Side-chain edits in a nanobody designed against a Legionella quinlivanii peptide synthase

The target is a peptide synthase from Legionella quinlivanii, possibly a single domain of it.

Target sequence: MNTQQFNTLIADEEIPDGLIDSLQKCWLELFNSTSIDLNESFFHLGADSITVLKLLFRIQQQFGIRLVFRDIFENPTINLQAHLIKCKTHELS

Starting nanobody and first template, numbered sequentially: QVQLVESGGGLVQAGGSLRLSCAVSGRISSDAVFGWFRQAPGKEREFVAGIFRSDGYTYVADSAKGRFTISRDNAKNSVYLQMDSLKPEDTALYYCAALQLSIDEDLPWEELFNYWGQGTQVTVSS

Predicted structure:
């Protein structure tokens, strides 16, 4: 299953609406943008290591989940990150 | 190559305020991130607040939100932590730290801080 198919299935079934909305808000603020596709790559938007670090701070603040740089590199879209955050939240519970 | 010296700690009563200062010297990248950490007796060191040198973006830990404010003055190469509404549980040794561009993709971001001061003691009495 490629990244596009995976993102579509995740968005359809198991991600709480509030999680994706909150994560998208983080991305919109980081890029000073009004709209970002849920499957757009974080790095295609021009992110650098400082942008990744800001995102890691925001994810920890919003969701209580401590990610590393590799997590963003391997999960570069809102949909992939939402799934990762959901999985990490279940591990904590 | 980067040196950090904290000051401004002391004894204060609960509800009071302190301002910590961190003098930064040496070669400082425009991409550096400065942070305050603290360690209470018998506890692990914890992140308190951070600030990006380049644009002043800040992040404050949940335990300090609404009470502590981090700031910087690039002209003086200084970083500050304004601590208001202090509580006895804020008693700790407070460290200034810097993250300067050695990214290990597998480390938690707190562990990427690679320059540390000696610490300044803050004691909050009831």
């Amino acid at each position: 299953m490629n990244t596009q198919q995976f993102n579509t299935l995740i968005a359809d079934e198991e991600i709480p609406d509030g999680l994706i909305d909150s994560l998208q808000k983080c991305w919109l603020e980081l890029f000073n943008s009004t709209s970002i596709d849920l499957n757009e790559s974080f790095f295609h938007l021009g992110a650098d290591s400082i942008t990744v670090l800001k995102l890691l701070f925001r994810i920890q603040q919003q969701f209580g989940i401590r990610l590393v740089f590799r997590d963003i590199f391997e999960n570069p879209t809102i949909n992939l990150q939402a799934h990762l955050i959901k999985c990490k939240t279940h591990e904590l519970s | 190559q980067v040196q950090l010296v904290e000051s401004g700690g002391g004894l204060v009563q609960a509800g009071g305020s302190l301002r910590l200062s961190c003098a930064v010297s040496g070669r400082i990248s425009s991409d550096a991130v400065f942070g305050w950490f603290r360690q209470a007796p018998g506890k692990e060191r914890e992140f308190v607040a951070g600030i990006f040198r380049s644009d002043g973006y800040t992040y404050v830990a949940d335990s300090a939100k609404g009470r502590f404010t981090i700031s910087r003055d690039n002209a003086k190469n200084s970083v500050y932590l304004q601590m208001d509404s202090l509580k006895p549980e804020d008693t700790a040794l407070y460290y200034c730290a810097a993250l300067q561009l050695s990214i290990d993709e597998d480390l938690p971001w707190e562990e990427l801080f690679n320059y540390w001061g000696q610490g300044t003691q803050v004691t909050v009495s009831s």

All structures and changes in binding described here are computational predictions, and none has been checked by measurement.

Candidate 1. Lysine in place of Tyr57, in the binder's CDR2, is predicted to diminish binding. The tyrosine rests against target Lys54, whereas the lysine variant cannot be placed reliably on the target. The edit removes a ring and brings a positive charge near target Lys54 and Arg58, so lost packing and repulsion may both contribute.

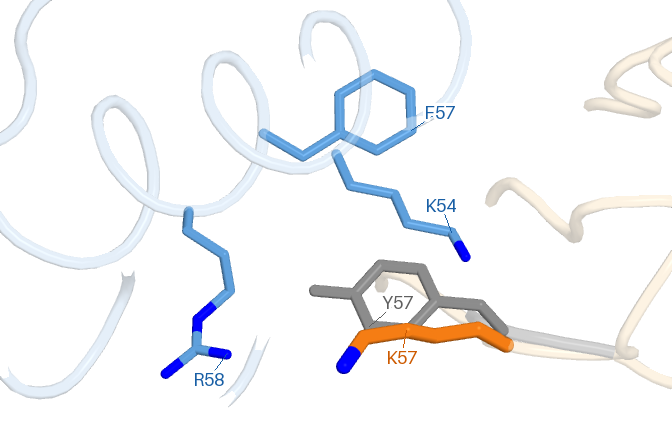
Lysine (new side chain, orange) in place of binder Tyr57 (old side chain, gray), overlaid on the template's pose, with target Lys54, Phe57 and Arg58 in blue. The close-ups each come from a single predicted structure, whose polar contacts are dashed; the text counts only contacts that most of the models share.

Candidate 2. With threonine in place of Phe52 in CDR2 and valine in place of Pro108 in CDR3, the binder comes out behind in the prediction. In the template, Phe52 covers target Ile50, Leu53, Lys54 and Phe57, and Pro108 lies against target Arg66. The candidate's pose is uncertain. Threonine is probably too small and polar for that largely hydrophobic helical face, although losing the proline could also loosen the loop.

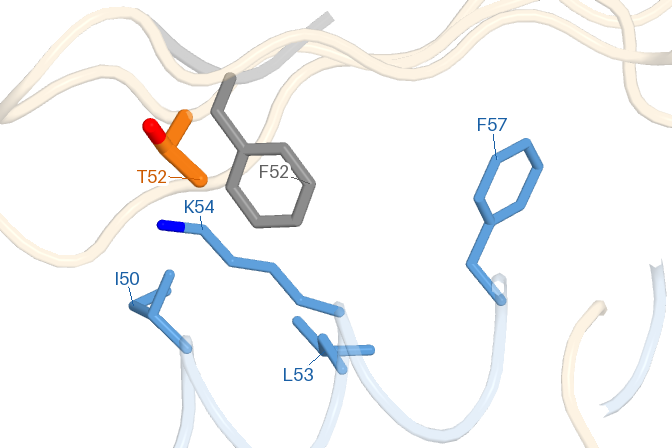
Threonine in place of binder Phe52, with target Ile50, Leu53, Lys54 and Phe57.

Candidate 3. Lysine in place of Tyr59 in CDR2, together with valine in place of Leu99 and phenylalanine in place of Leu101 in CDR3, is predicted to diminish binding. Binder Tyr59 meets target Phe57 and Gln61, Leu99 meets target Leu53, and Leu101 only grazes target Ser49. No dependable complex emerges after the edits. A charge beside the target's aromatic ring or a shorter reach toward Leu53 could be responsible, but the effects cannot be separated.

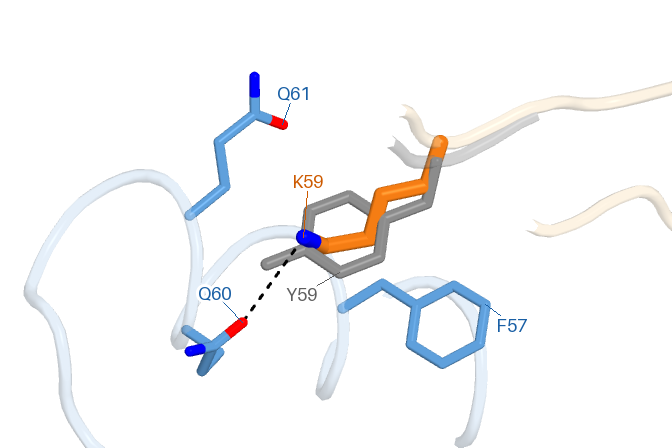
Lysine in place of binder Tyr59, with target Phe57, Gln60 and Gln61.

Candidate 4. This candidate has isoleucine in place of Tyr59 and, in CDR3, aspartate in place of Glu105 and asparagine in place of Leu107; it comes out behind in the prediction. Binder Glu105 lies along target Phe69 and Arg70, hydrogen-bonds to both backbone to backbone, and forms a salt bridge with the arginine. Binder Leu107 just brushes target Val68. Aspartate keeps the charge but offers less reach and nonpolar surface. With the pose unresolved and the ring at binder position 59 also gone, the cause remains open.

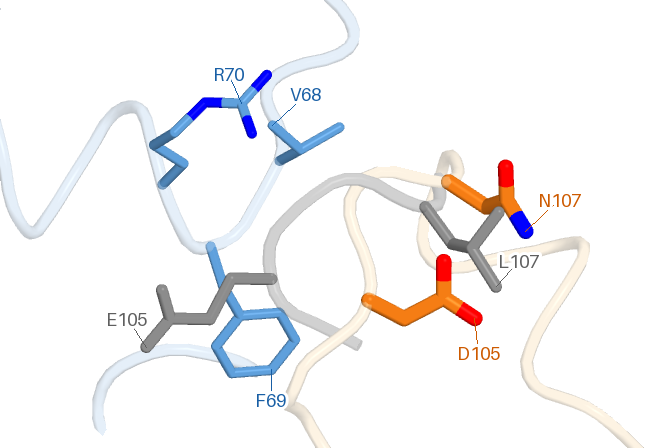
Aspartate in place of binder Glu105 and asparagine in place of binder Leu107, with target Val68, Phe69 and Arg70.

Candidate 5. Glycine in place of Glu110, in the binder's CDR3, is predicted to diminish binding. The glutamate lies against target Arg66 and forms a salt bridge with it. Glycine can do neither, and the binder no longer settles into a credible position. This single edit suggests that the charge pair matters, though glycine's flexibility may add to the loss.

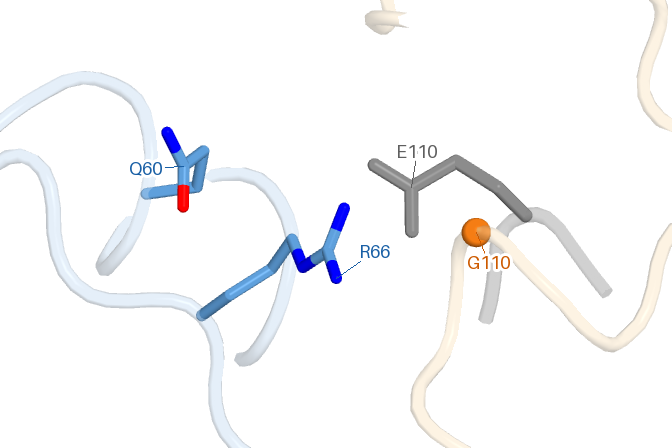
Glycine in place of binder Glu110, with target Gln60 and Arg66.

Candidate 6. Glutamate in place of Asp31, in the binder's CDR1, comes out about level in the prediction. Both side chains touch target Ile50. The longer one also brings its negative charge close to target Asp48, with little apparent net effect. The template keeps Asp31.

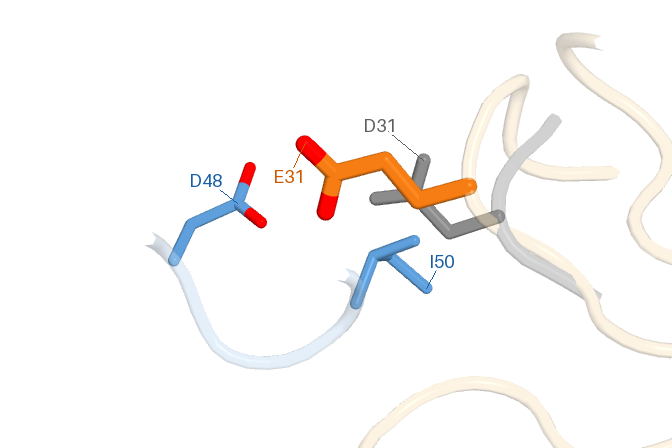
Glutamate in place of binder Asp31, with target Asp48 and Ile50.

Candidate 7. Arginine in place of Tyr57 and phenylalanine in place of Leu107 leave the binder behind in the prediction. The template's Tyr57 contacts target Lys54, and its Leu107 is only marginally in touch with target Val68; the candidate has no trustworthy pose. As in candidate 1, a positive side chain near target Lys54 and Arg58 is a plausible liability, but the added bulk in CDR3 may share the blame.

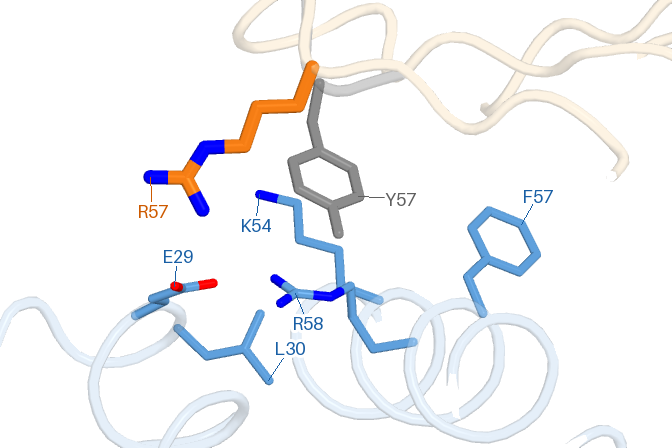
Arginine in place of binder Tyr57, overlaid on the template's pose, with target Glu29, Leu30, Lys54, Phe57 and Arg58.

Candidate 8. Leucine in place of Glu105, in the binder's CDR3, is predicted to boost binding. The backbone hydrogen bonds to target Phe69 and Arg70 persist. The side chain gives up its salt bridge and its packing against Phe69, stays alongside Arg70, and now reaches target Phe73. Elsewhere, binder Tyr57 gains contact with target Arg58. Nonpolar contact with Phe73 seems to be worth more here than the charge pair, perhaps because binder Asp106 still pairs with Arg70. This candidate becomes the template.

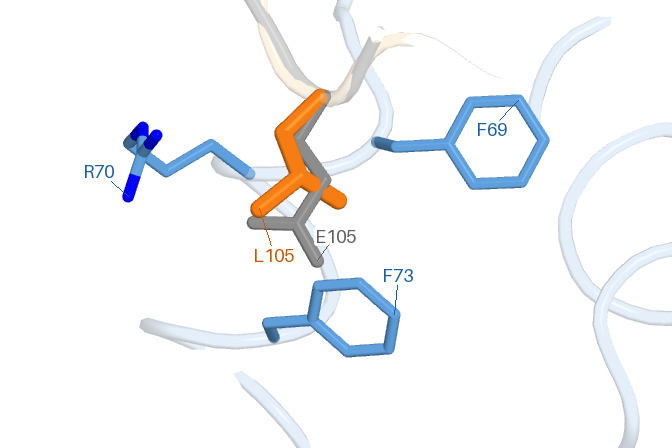
Leucine in place of binder Glu105, with target Phe69, Arg70 and Phe73.

Candidate 9. With phenylalanine in place of both Tyr57 and Tyr59, the binder comes out ahead in the prediction. Its position 57 loses a hydrogen bond to target Arg58 but remains against Lys54 and Arg58 and adds target Leu30. Its position 59 stays on target Phe57 and lets go of Gln61. Binder Glu110 also loses its packing against target Arg66, while keeping the salt bridge. A ring without a hydroxyl may suit Leu30 and the aliphatic stems of the basic residues, though neither edit is tested alone. Both enter the template.

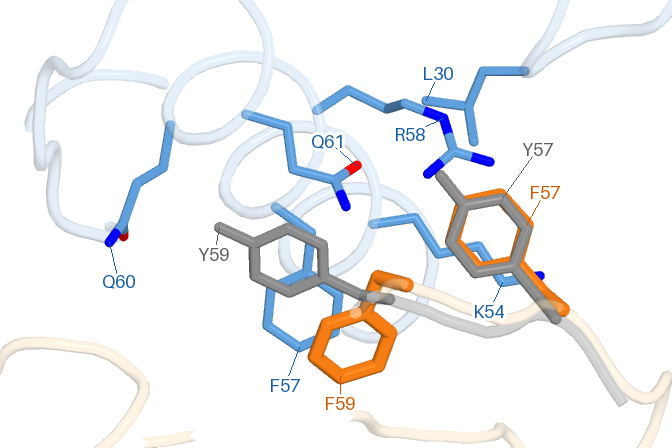
Phenylalanine in place of binder Tyr57 and Tyr59, with target Leu30, Lys54, Phe57, Arg58, Gln60 and Gln61.

Candidate 10. Leucine in place of Phe59, combined with leucine in place of Asp106 in CDR3, is predicted to diminish binding sharply. Binder Leu59 still touches target Phe57, while Leu106 lies against target Arg70 without the former salt bridge. New contacts from binder Leu99 to target Leu53 and from binder Trp109 to target Leu56 do not compensate. With Glu105 already replaced, Arg70 is left without an acidic partner, which is the likelier cost.

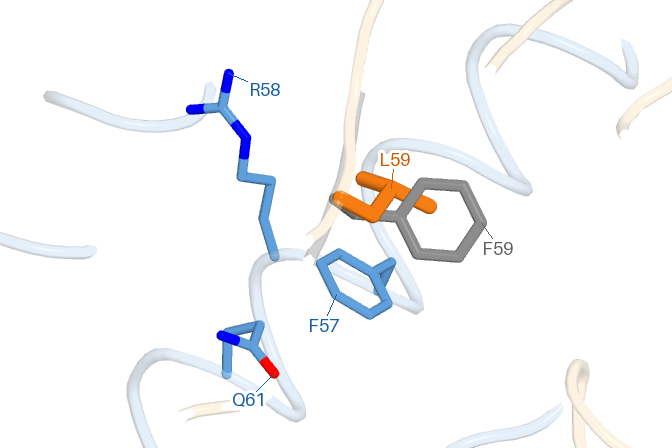
Leucine in place of binder Phe59, with target Phe57, Arg58 and Gln61.

Candidate 11. Asparagine in place of Asp55 and tyrosine in place of Phe59, both in CDR2, put the binder far behind in the prediction. In the template, Asp55 forms a salt bridge with target Lys54 and Phe59 rests on target Phe57. The candidate cannot be positioned with confidence. Because earlier templates accommodate Tyr59, suspicion falls mainly on the neutral asparagine, which cannot balance the lysine's charge.

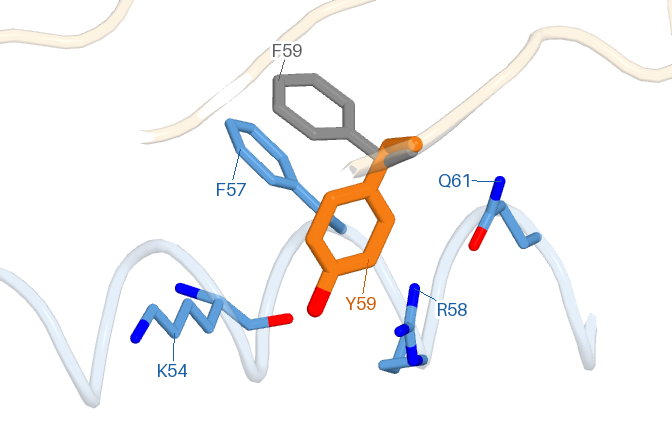
Tyrosine in place of binder Phe59, overlaid on the template's pose, with target Lys54, Phe57, Arg58 and Gln61.

Candidate 12. The binder receives leucine in place of Val33 in CDR1, valine in place of Phe52 and tyrosine in place of Leu105, and comes out far behind in the prediction. Its position 33 only skims target Leu53, before and after. Val52 keeps target Ile50 but loses Leu53, Lys54 and Phe57, and binder Phe59 picks up Leu53 and Lys54. Binder Tyr105 adds side-chain contact with target Phe69 but loses the backbone hydrogen bond to it. Both the missing ring at position 52, echoing candidate 2, and the weakened backbone pairing are plausible causes.

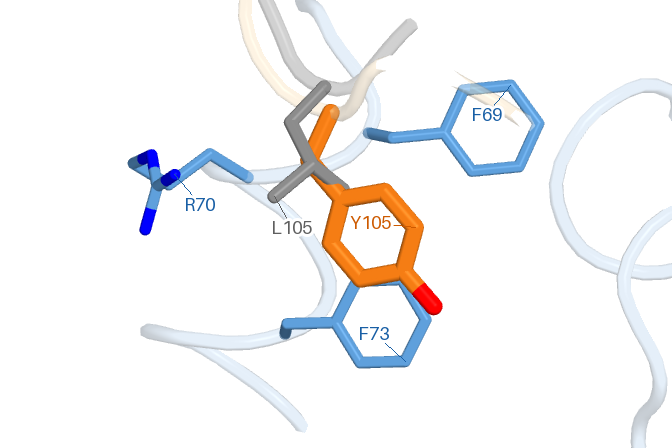
Tyrosine in place of binder Leu105, with target Phe69, Arg70 and Phe73.

Candidate 13. Serine in place of Phe59, with histidine in place of Asp104 and phenylalanine in place of Trp109 in CDR3, is predicted to boost binding. Binder Ser59 retains contact with target Phe57 and adds a hydrogen bond to Gln61. His104, like the aspartate, hardly reaches target Phe69. Binder Phe109 stays against target Phe57 and Gln60, trades Leu53 for Leu56, and lacks the tryptophan's hydrogen bond to Gln60.

Around these edits, binder Val33 and framework Phe47 close on target Phe57 and binder Leu99 meets target Leu53, while binder Leu112 leaves target Phe69. The smaller side chains may let the binder sit more snugly around the target's ring, but no single edit can be credited. All three pass into the template.

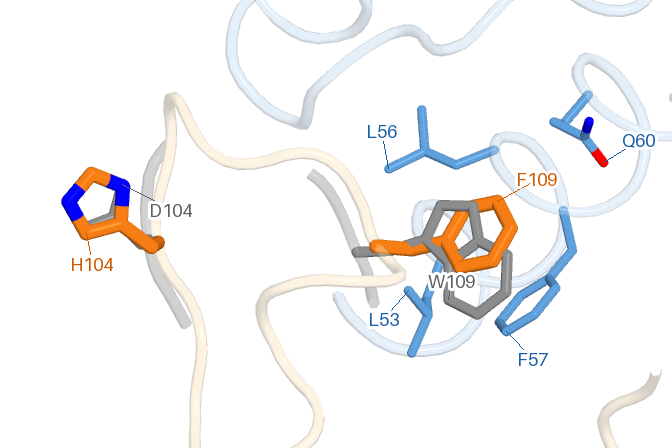
Phenylalanine in place of binder Trp109 and histidine in place of binder Asp104, with target Leu53, Leu56, Phe57 and Gln60.

Candidate 14. Tryptophan in place of Leu105, valine in place of Asp106 and threonine in place of Leu107 are together predicted to diminish binding greatly. Binder Trp105 preserves the backbone bonds and adds packing against target Phe69. Thr107 remains at the fringe of target Val68, which binder Pro108 now contacts. Val106, however, makes only glancing contact with target Val68 and Arg70, and the salt bridge is gone. That loss, shared with candidate 10, again suggests that Arg70 needs an acidic partner.

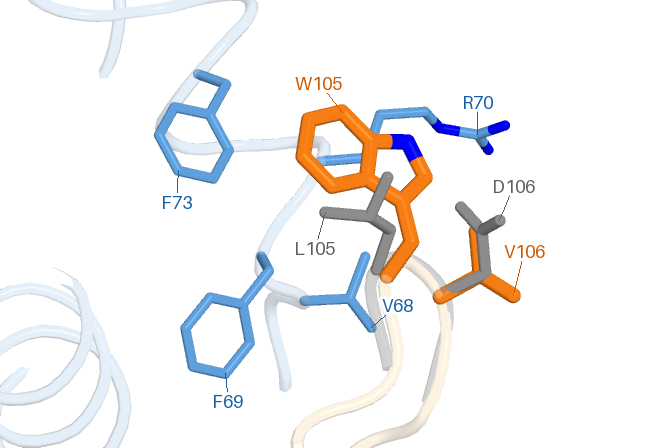
Tryptophan in place of binder Leu105 and valine in place of binder Asp106, with target Val68, Phe69, Arg70 and Phe73.

Candidate 15. With tyrosine in place of both Phe52 and Glu110, the binder falls far behind in the prediction. The template's Phe52 sits among target Ile50, Leu53, Lys54 and Phe57, and its Glu110 pairs with target Arg66. No convincing arrangement is found for the candidate. The added hydroxyl may be hard to bury at position 52, and removing the acid at position 110 repeats a loss seen in candidate 5.

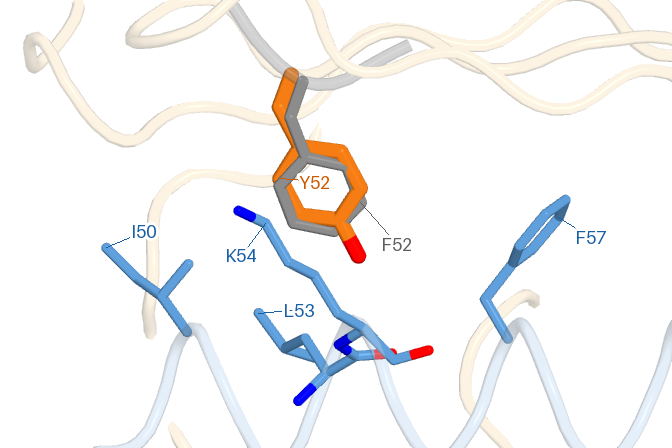
Tyrosine in place of binder Phe52, with target Ile50, Leu53, Lys54 and Phe57.

Candidate 16. Isoleucine in place of Thr58 in CDR2 and serine in place of Phe113 in CDR3 are predicted to diminish binding steeply. In the template, the backbone of Thr58 hydrogen-bonds to target Arg58, and Phe113 lies against target Phe57. The candidate's placement is unreliable. Isoleucine could in principle keep a backbone bond, so losing the aromatic contact is the more direct explanation, although either edit might disturb its loop.

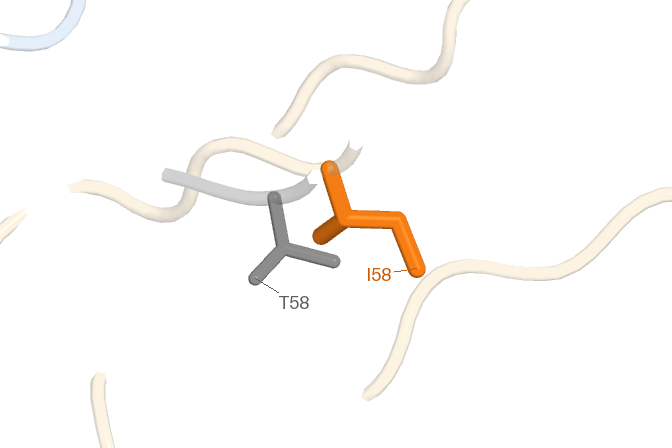
Isoleucine in place of binder Thr58, with no target residue near enough to be drawn.

Candidate 17. Tryptophan in place of the binder's Phe57, with isoleucine in place of both Leu105 and Leu107, comes out far behind in the prediction. Binder Trp57 keeps target Leu30, Lys54 and Arg58 and adds target Phe57. Ile105 keeps the backbone bonds and adds packing against target Phe69. Ile107 remains peripheral to target Val68, which binder Pro108 now touches. The contacts do not explain the loss.

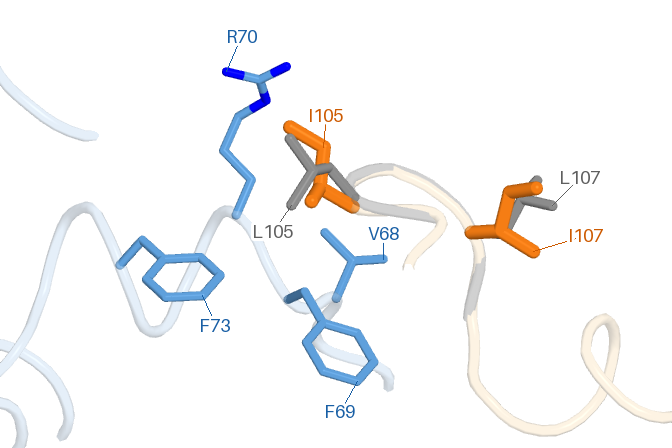
Isoleucine in place of binder Leu105 and Leu107, with target Val68, Phe69, Arg70 and Phe73.

The best design overall is candidate 13, which comes out far ahead of the starting nanobody in the prediction. It carries phenylalanine in place of Tyr57, serine in place of Tyr59, histidine in place of Asp104, leucine in place of Glu105 and phenylalanine in place of Trp109, and its interface is modelled with confidence.

Final sequence: QVQLVESGGGLVQAGGSLRLSCAVSGRISSDAVFGWFRQAPGKEREFVAGIFRSDGFTSVADSAKGRFTISRDNAKNSVYLQMDSLKPEDTALYYCAALQLSIHLDLPFEELFNYWGQGTQVTVSS

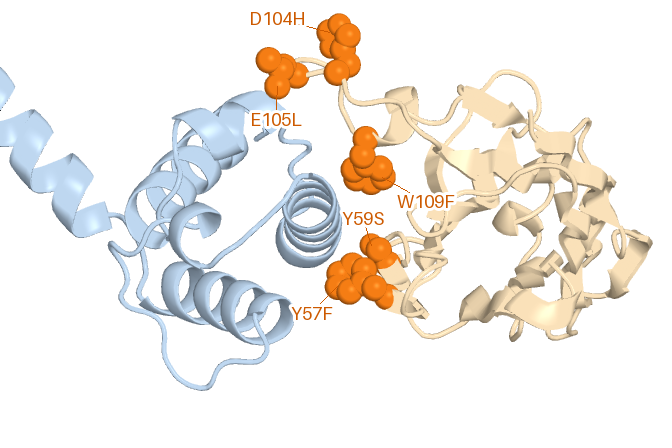
The whole final complex, with the target in pale blue, the binder in pale orange and the side chains that differ from the start as orange spheres.

The predictions favor a binder that encloses target Phe57 and covers the neighboring Ile50, Leu53 and Leu56 with nonpolar side chains. Binder Phe52, Phe109 and Phe113 supply the rings, supported by Val33, Phe47 and Leu99. At the edge of this patch, the favored design has phenylalanine at binder position 57, facing target Leu30, Lys54 and Arg58, and a small serine at position 59 that hydrogen-bonds to target Gln61. Along target Phe69 and Arg70, the predictions favor intact backbone pairing and a leucine at binder position 105 that reaches target Phe73; this is the only gain traced to a single edit.

They also favor acidic partners around the patch: binder Asp55 for target Lys54, Asp106 for Arg70 and Glu110 for Arg66. The changes to avoid are removing those acids, placing a positive charge at binder position 57, replacing Phe52 or Phe113, and exchanging Leu105 for a bulkier or beta-branched residue. Of these, only the loss of Glu110 and lysine at position 57 are tested alone, so the other cautions are inferences from combined edits.